# Fitting an antibody to ribosomal protein L11 methyltransferase

Let me begin with an arginine. It sat on a strand of our target, ribosomal protein L11 methyltransferase from a termite gut metagenome, where two acidic side chains of an antibody Fv met its charge.

The target sequence, possibly a single domain, was: MNYLEFTFHTIPSTEIIHDVLSAVLGEVGFDSFMEHECGIKGYIPKEAFNKEAMEEALRDFPLDDVRISYIWQEAEDKDWNEEWEKNRQ

The starting antibody was: VH: DVQLVESGGGLVQPGGSRKLSCAASGFTINSYDMHWVRQAPEMGLEWVAYIYRATSYQYYGDTVKGRFTISRDNPKNTLFLQMTSLRSEDTAMYYCAREDYGDRLYYDAMAYWGQGTSVTVSS VL: NIMLTQSPSSLAVSAGERVTMSCKSTQSLAQASDFKSVLAWYQQKPGQSPKLLIYWGSTRESGVPDRFTGSGSGTDFTLTINSVQPEDLAVYYCHQGFYPYTFGGGTKLEIK

Backbone model:
């Protein structure tokens, strides 16, 4: 299954905001998340991705005064990426 | 009319300090994300610092972390850059810039720039 | 940090010629073709402050002539000037807006 990898940054960057963001993204089809310095990474199957649904959910983000930005790409094999992170830490 | 006017530059010795000001008019300083960007003589642009519009969250470029502080005075509608432990490589024209607010999801780029104030760090 | 590499570092052309310059990033700045890229282009004429030309990868800022076109996606971006005018003498910088923010090294355009 082909995944899209999103890197999300939030301003401000707090654990509470990142947790709410993960929950919001889960409702629009994201099925896994990873820590990232200024936010989170999220993964969604390419066939499940709906840009309008995701962006509407982010614009309706339930916390005030939070800026959310993102970049994305087609994901590579996730298993070797996790192996690399474990070996480097 | 949106206007940004930098001031406070000049000649300073290595290890010295200097506080730059950016006076804003035509908008409220804490309604927009603000940046400092610098340019060394005959060199490219380097992002220096950022302050978030809604709170006091601040971010810095790696070359200035721990030495520079961005701040603002909302009643005076003024942005500041406090510089300390200045080095010769900090010699540059310093610009303040306003990031436009359009959509909470998208970076709208820095559409408004001041004319800059020059800082020279020399023995 | 996302690094931006611009090429060429400089070029000289005659007025009326078409100019293309490149900006490459170390990470994708654009997603699918329907998404905006977190990339902007700035023009800096001698002795002046930078001026925003293009934002979101391909959107022209208000007042920018339509001879300026931003294109590209992913890691590869291009600024094109379709018919260079004498007043286009400047250094052109790309900039990515995904914290931590970075600029490319610039492309200097000279008019013969």

Every structure and binding effect I describe was computed, and none was measured. Numbering is sequential along each chain. I call antibody residues heavy or light; all others belong to the target.

That arginine, R67, paired with heavy D33 and heavy E99. Heavy CDR2 covered I11 and P12, heavy CDR3 reached the helix bearing E55 and R59, and the light chain lay along S69 to W72. Each step edited the best design so far, which I call the template.

## Step 1: heavy D103W, light Q31Y, light F35M

Heavy D103 formed a salt bridge with R59, light Q31 rested against Y70, and light F35 had no steady partner. The way I see it, these edits were a large predicted loss for binding. No reliable pose emerged. Trading a charge pair for a bulky ring may have hurt, though any of the edits could have contributed.

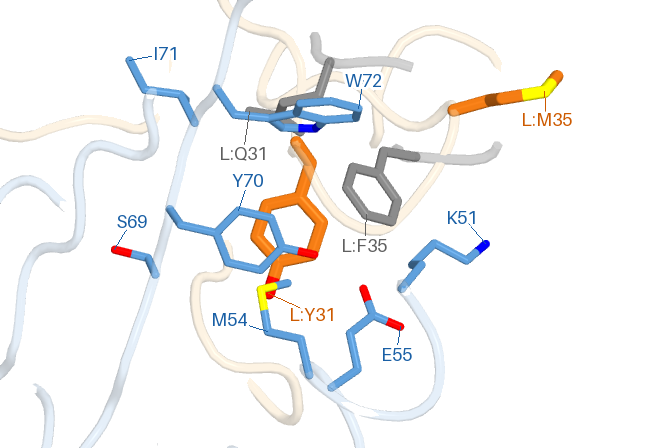
Light Q31Y and light F35M overlaid on the template's pose near K51, Y70 and W72, with old side chains gray, new ones orange and target residues blue. Dashes in these pictures mark polar contacts in a single prediction; a bond that most other predictions lack is treated as absent in the text.

## Step 2: heavy R104Q, light F98Y

Heavy R104 hydrogen-bonded to the backbone of R59, V66 and I68, while light F98, in CDR3, covered T7, H9 and S69 to I71. In this variant, predicted recognition was poorer than in the template. Its placement was uncertain. Perhaps glutamine lacked arginine's reach, or the added hydroxyl suited the strand surface badly.

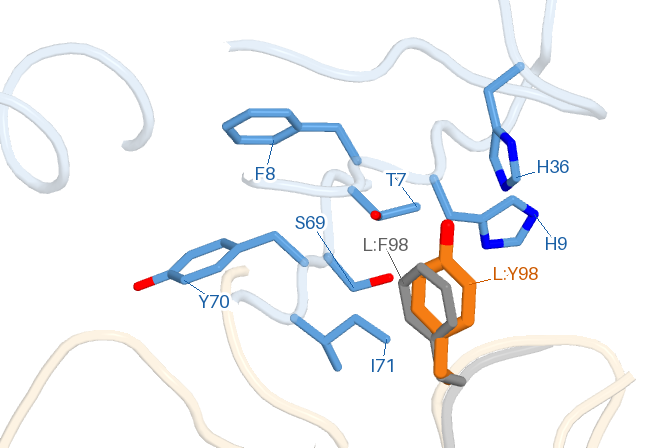
Light F98Y beside T7, H9 and S69 to I71.

## Step 3: light Q31L, light A32G, light Y99S

Light Q31 touched Y70, light A32 grazed W72, and light Y99 contacted C38 and made a backbone hydrogen bond with H9. Following these edits, modelled affinity decreased relative to the template. Without a trustworthy pose, I could only suspect the missing tyrosine ring.

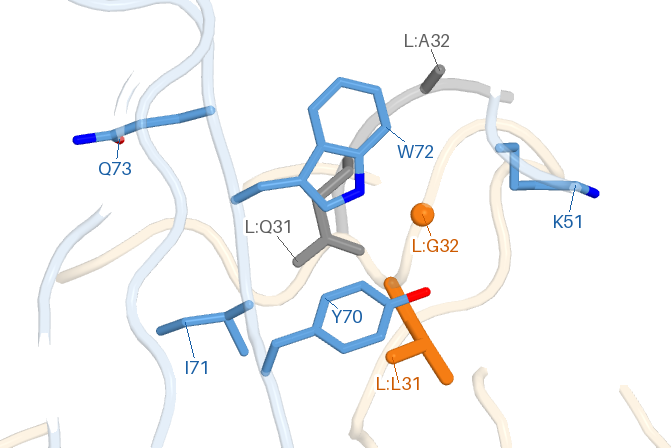
Light A32G and light Q31L overlaid on the template's pose near Y70 and W72.

## Step 4: light A32G

Here light A32, the CDR1 residue grazing W72, lost its methyl group in isolation. I read this as essentially a non-event for predicted binding, and the template stayed. The glycine made backbone hydrogen bonds with Y70 and W72, but its flexibility may have offset their benefit.

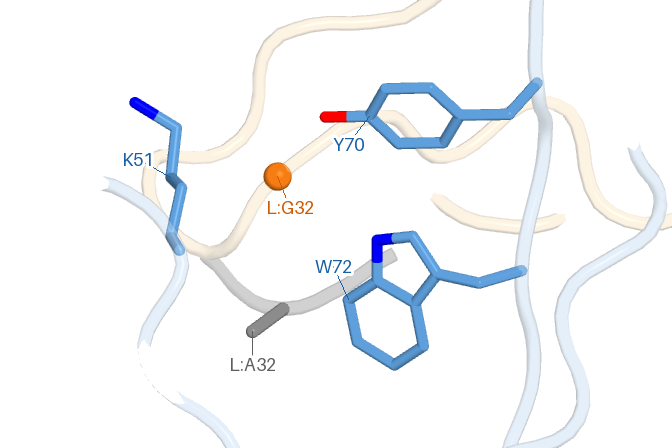
Light A32G near K51, Y70 and W72, with the old binder overlaid on the new pose.

## Step 5: heavy Y106F, light D34Y

Heavy Y106 hydrogen-bonded to E55, and light D34 brushed K51. Computed recognition was poorer than in the template. Light Y34 leaned on K51, but heavy F106 only skimmed R67, and heavy R104 switched a backbone partner from R59 to L63. Removing the hydroxyl that served E55 was a plausible cost.

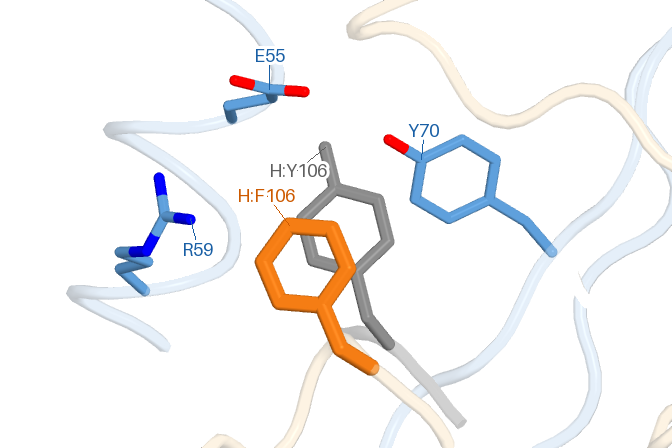
Heavy Y106F with E55, R59 and Y70.

## Step 6: heavy L105I, light Q31L, light A32V

Heavy L105 nestled among E55, L58, R59 and I68; light Q31 touched Y70, and light A32 scarcely reached W72. Predicted affinity increased greatly, and this variant became the template.

Heavy I105 kept the same partners, while light L31 retained Y70 and added a backbone hydrogen bond with W72. Light V32 now packed against F6, F49, K51, M54, E55, Y70 and W72, its backbone bonding to Y70. Elsewhere, heavy R104 gained bonds to the F61 and L63 backbone, and heavy Y52 reached D65. I suspect valine filled a largely hydrophobic pocket between helix and sheet, although no variant isolated its contribution.

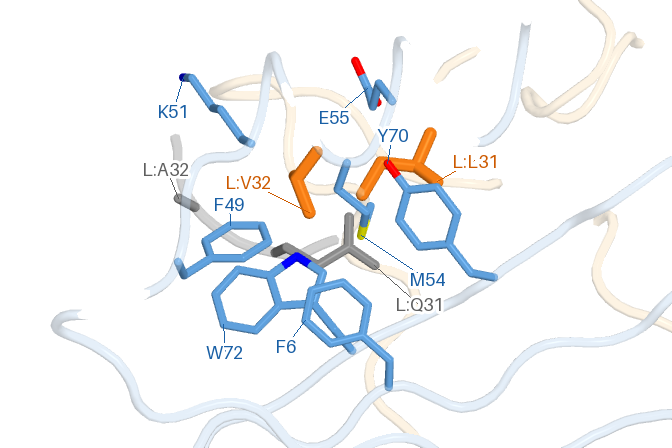
Light A32V and light Q31L near F6, F49, M54, Y70 and W72, with the old binder overlaid on the new pose.

## Step 7: heavy Y57W, heavy Y106R, light D34T

Heavy Y57 lay on I11 and P12, heavy Y106 bonded to E55, and light D34 now formed a salt bridge with K51. To my eye, this was a large predicted loss. The complex had no dependable pose; crowding by tryptophan and disruption of either polar contact were all possible causes.

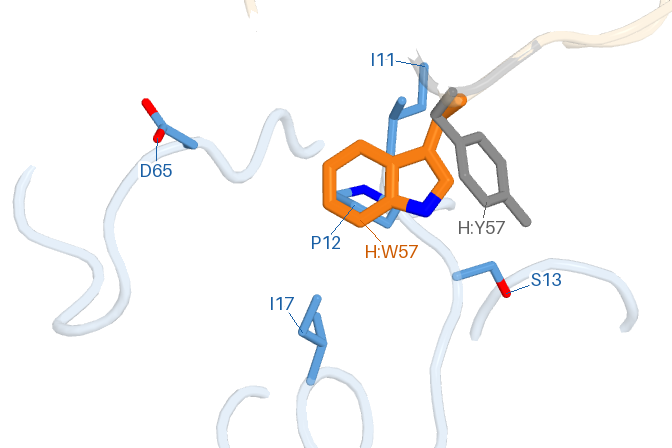
Heavy Y57W overlaid on the template's pose near I11, P12 and S13.

## Step 8: heavy A54L, light A30R

Heavy A54 touched D65, and light A30 touched W72. In this variant, predicted recognition improved, so both edits entered the template. Each kept its partner, and heavy T55 gained contact with P12. The longer side chains may have buried more surface, since arginine can lie flat against tryptophan, but I could not divide the credit.

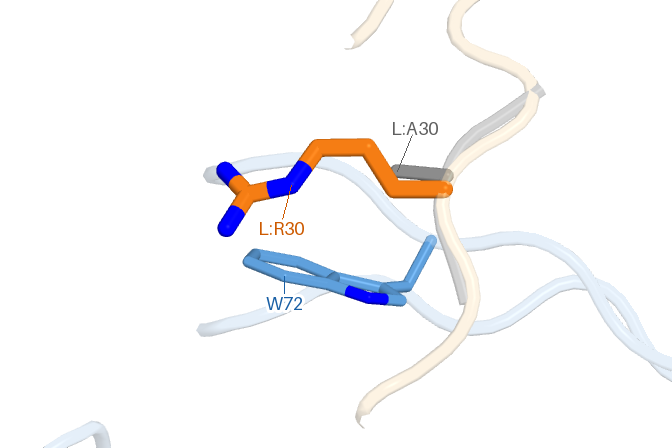
Light A30R beside W72.

## Step 9: heavy R104Y, light V38N, light F98Y

Heavy R104 held the backbone of R59, F61, L63, V66 and I68. Light V38 grazed I71, and light F98 covered the strands around H9 and Y70. Modelled affinity fell sharply against the template, with no convincing pose. Tyrosine cannot reproduce arginine's fan of hydrogen-bond donors, a likely problem, although light F98Y was again present too.

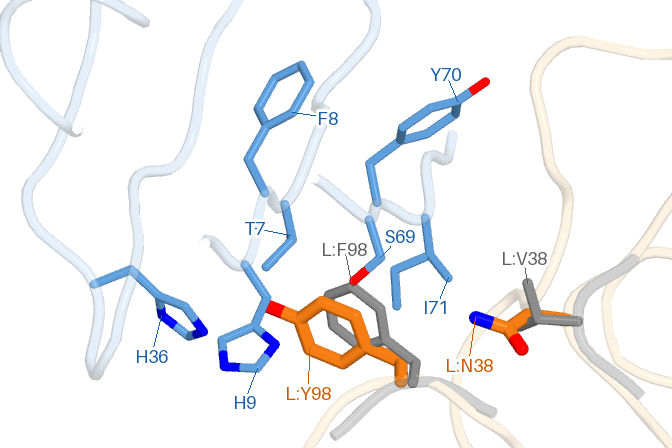
Light F98Y and light V38N near T7, H9 and I71.

## Step 10: light L31V

Light L31 rested on Y70 and made a backbone hydrogen bond with W72. As I see it, shortening it was a large loss for predicted binding. Valine kept both contacts, yet heavy R104 lost its R59 packing and F61 bond, and light F98 lost S69. The shorter, beta-branched residue may have shifted the whole fit.

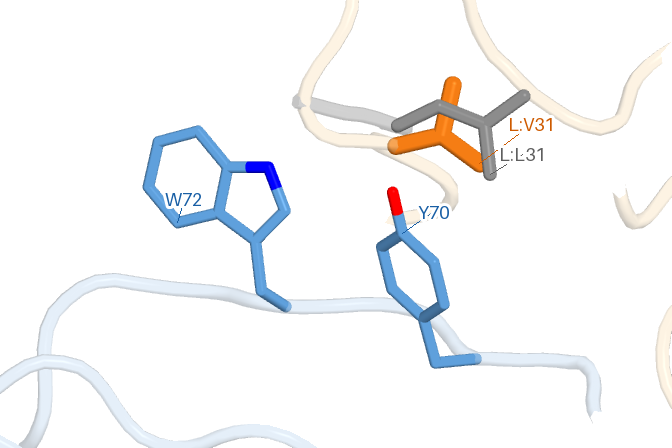
Light L31V with Y70 and W72.

## Step 11: heavy Y107R

Heavy Y107, in CDR3, only brushed R67. With arginine there, computed recognition was far poorer than in the template. No pose was reliable, but repulsion from R67 seemed a reasonable explanation.

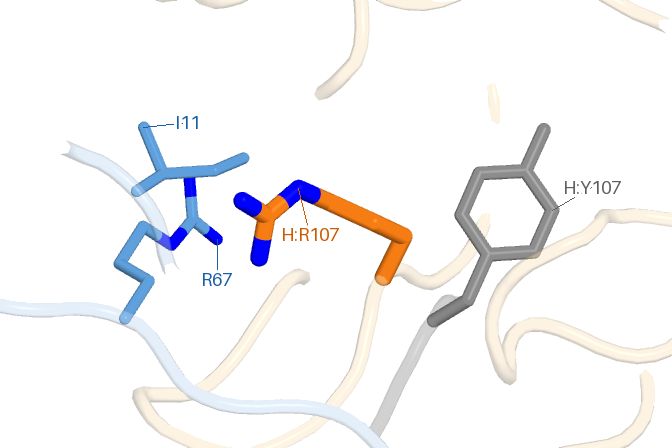
Heavy Y107R near I11 and R67.

## Step 12: heavy Y50P, heavy Y57F, light D34E

Heavy Y50 contacted I11 and hydrogen-bonded to R67, heavy Y57 spanned I11 to S13, and light D34 paired with K51. Predicted affinity dropped steeply from the template's. Heavy P50 had no steady contact, heavy F57 kept only I11, and light E34 hardly reached K51. Heavy Y52 and heavy L54 also lost D65, suggesting that proline may have distorted CDR2.

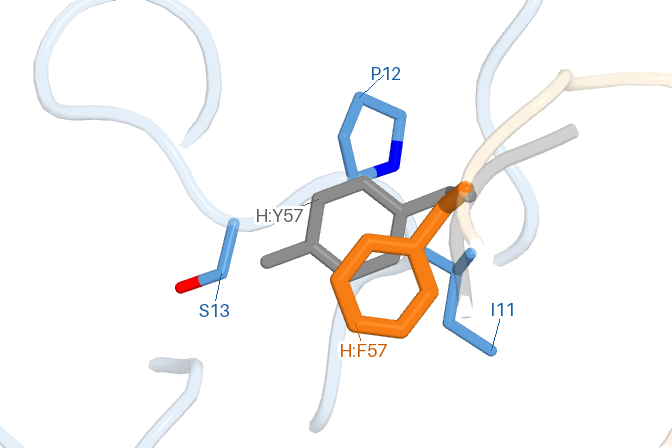
Heavy Y57F beside I11, P12 and S13.

## Step 13: heavy Y59G

Heavy Y59, in CDR2, bonded to the T10 backbone and lay against I11 and C38. I would call its removal a large predicted loss. The pose became uncertain, presumably because glycine supplied neither the ring nor the hydroxyl.

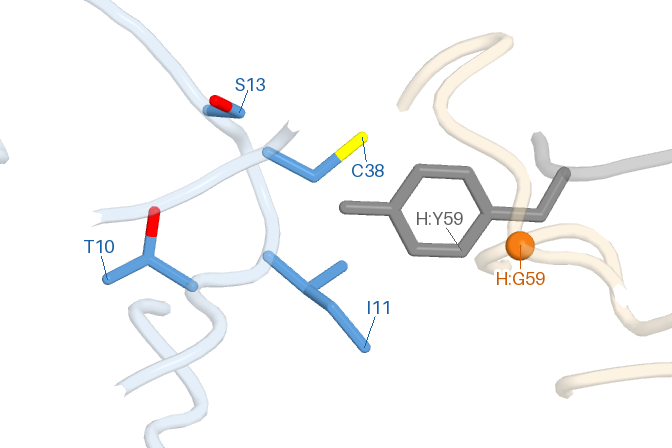
Heavy Y59G with T10, I11 and C38.

## Step 14: heavy L54I, light R30W

Heavy L54 leaned on D65, and light R30 on W72. In this variant, modelled recognition was much poorer than in the template. No credible pose explained why; either the altered branching or the rigid indole might have fitted badly.

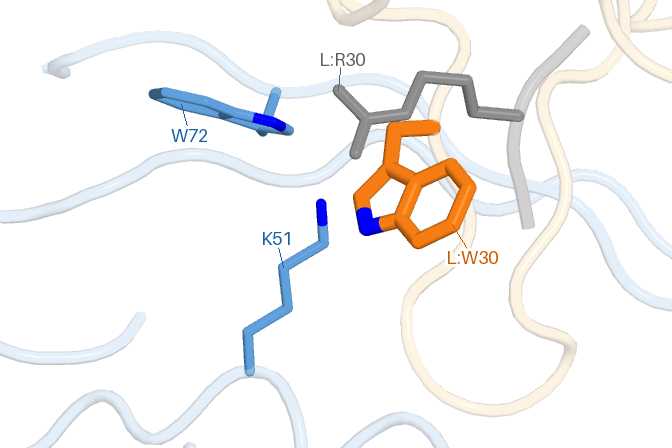
Light R30W near K51 and W72.

## Step 15: light S33D

Light S33, in CDR1, had no steady target contact. Following the edit, predicted affinity increased, and the variant became the template. Aspartate had no steady partner either, so contacts did not explain the gain. Loop shape or longer-range electrostatics might have mattered.

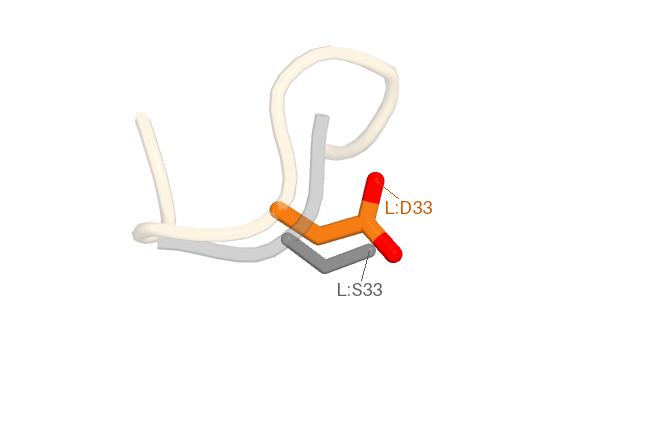
Light S33D, with no target residue close enough to draw.

## What the predictions favored

The best design carried heavy A54L and heavy L105I, with light A30R, light Q31L, light A32V and light S33D. It had a confidently modelled interface and was predicted to bind far better than the start.

Its sequence was: VH: DVQLVESGGGLVQPGGSRKLSCAASGFTINSYDMHWVRQAPEMGLEWVAYIYRLTSYQYYGDTVKGRFTISRDNPKNTLFLQMTSLRSEDTAMYYCAREDYGDRIYYDAMAYWGQGTSVTVSS VL: NIMLTQSPSSLAVSAGERVTMSCKSTQSLRLVDDFKSVLAWYQQKPGQSPKLLIYWGSTRESGVPDRFTGSGSGTDFTLTINSVQPEDLAVYYCHQGFYPYTFGGGTKLEIK

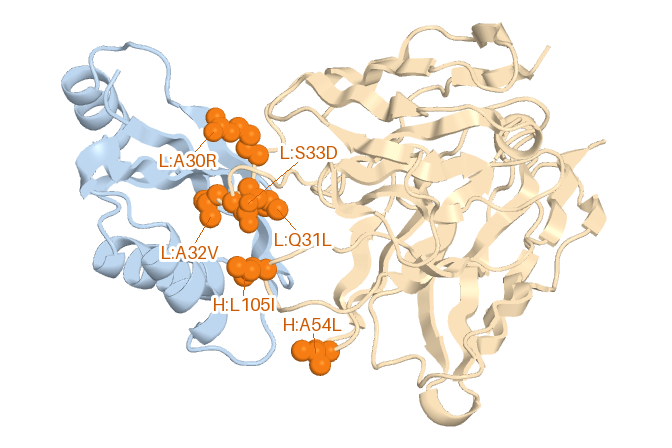
The final complex, with the target pale blue, the binder pale orange and side chains differing from the start as orange spheres.

So what did this target want? The predictions favored acids at heavy 33 and heavy 99 facing R67, and at heavy 103 facing R59. They favored arginine at heavy 104 for the target's backbone, an aliphatic residue at heavy 105, and tyrosine at heavy 106 for E55. Tyrosines at heavy 50, 52, 57 and 59 surrounded I11, with leucine at heavy 54 against D65.

On the light chain, the preferred run from 30 to 33 was arginine against W72, leucine against Y70, valine in the pocket, and aspartate. Light F98 and light Y99 supplied aromatic packing nearby.

The predictions argued against positive charge at heavy 107, stripping heavy 59 of its ring, and shortening light 31 to valine. Less directly, because those edits came in groups, they disfavored replacing heavy R104, putting proline at heavy 50, or adding a hydroxyl to light F98.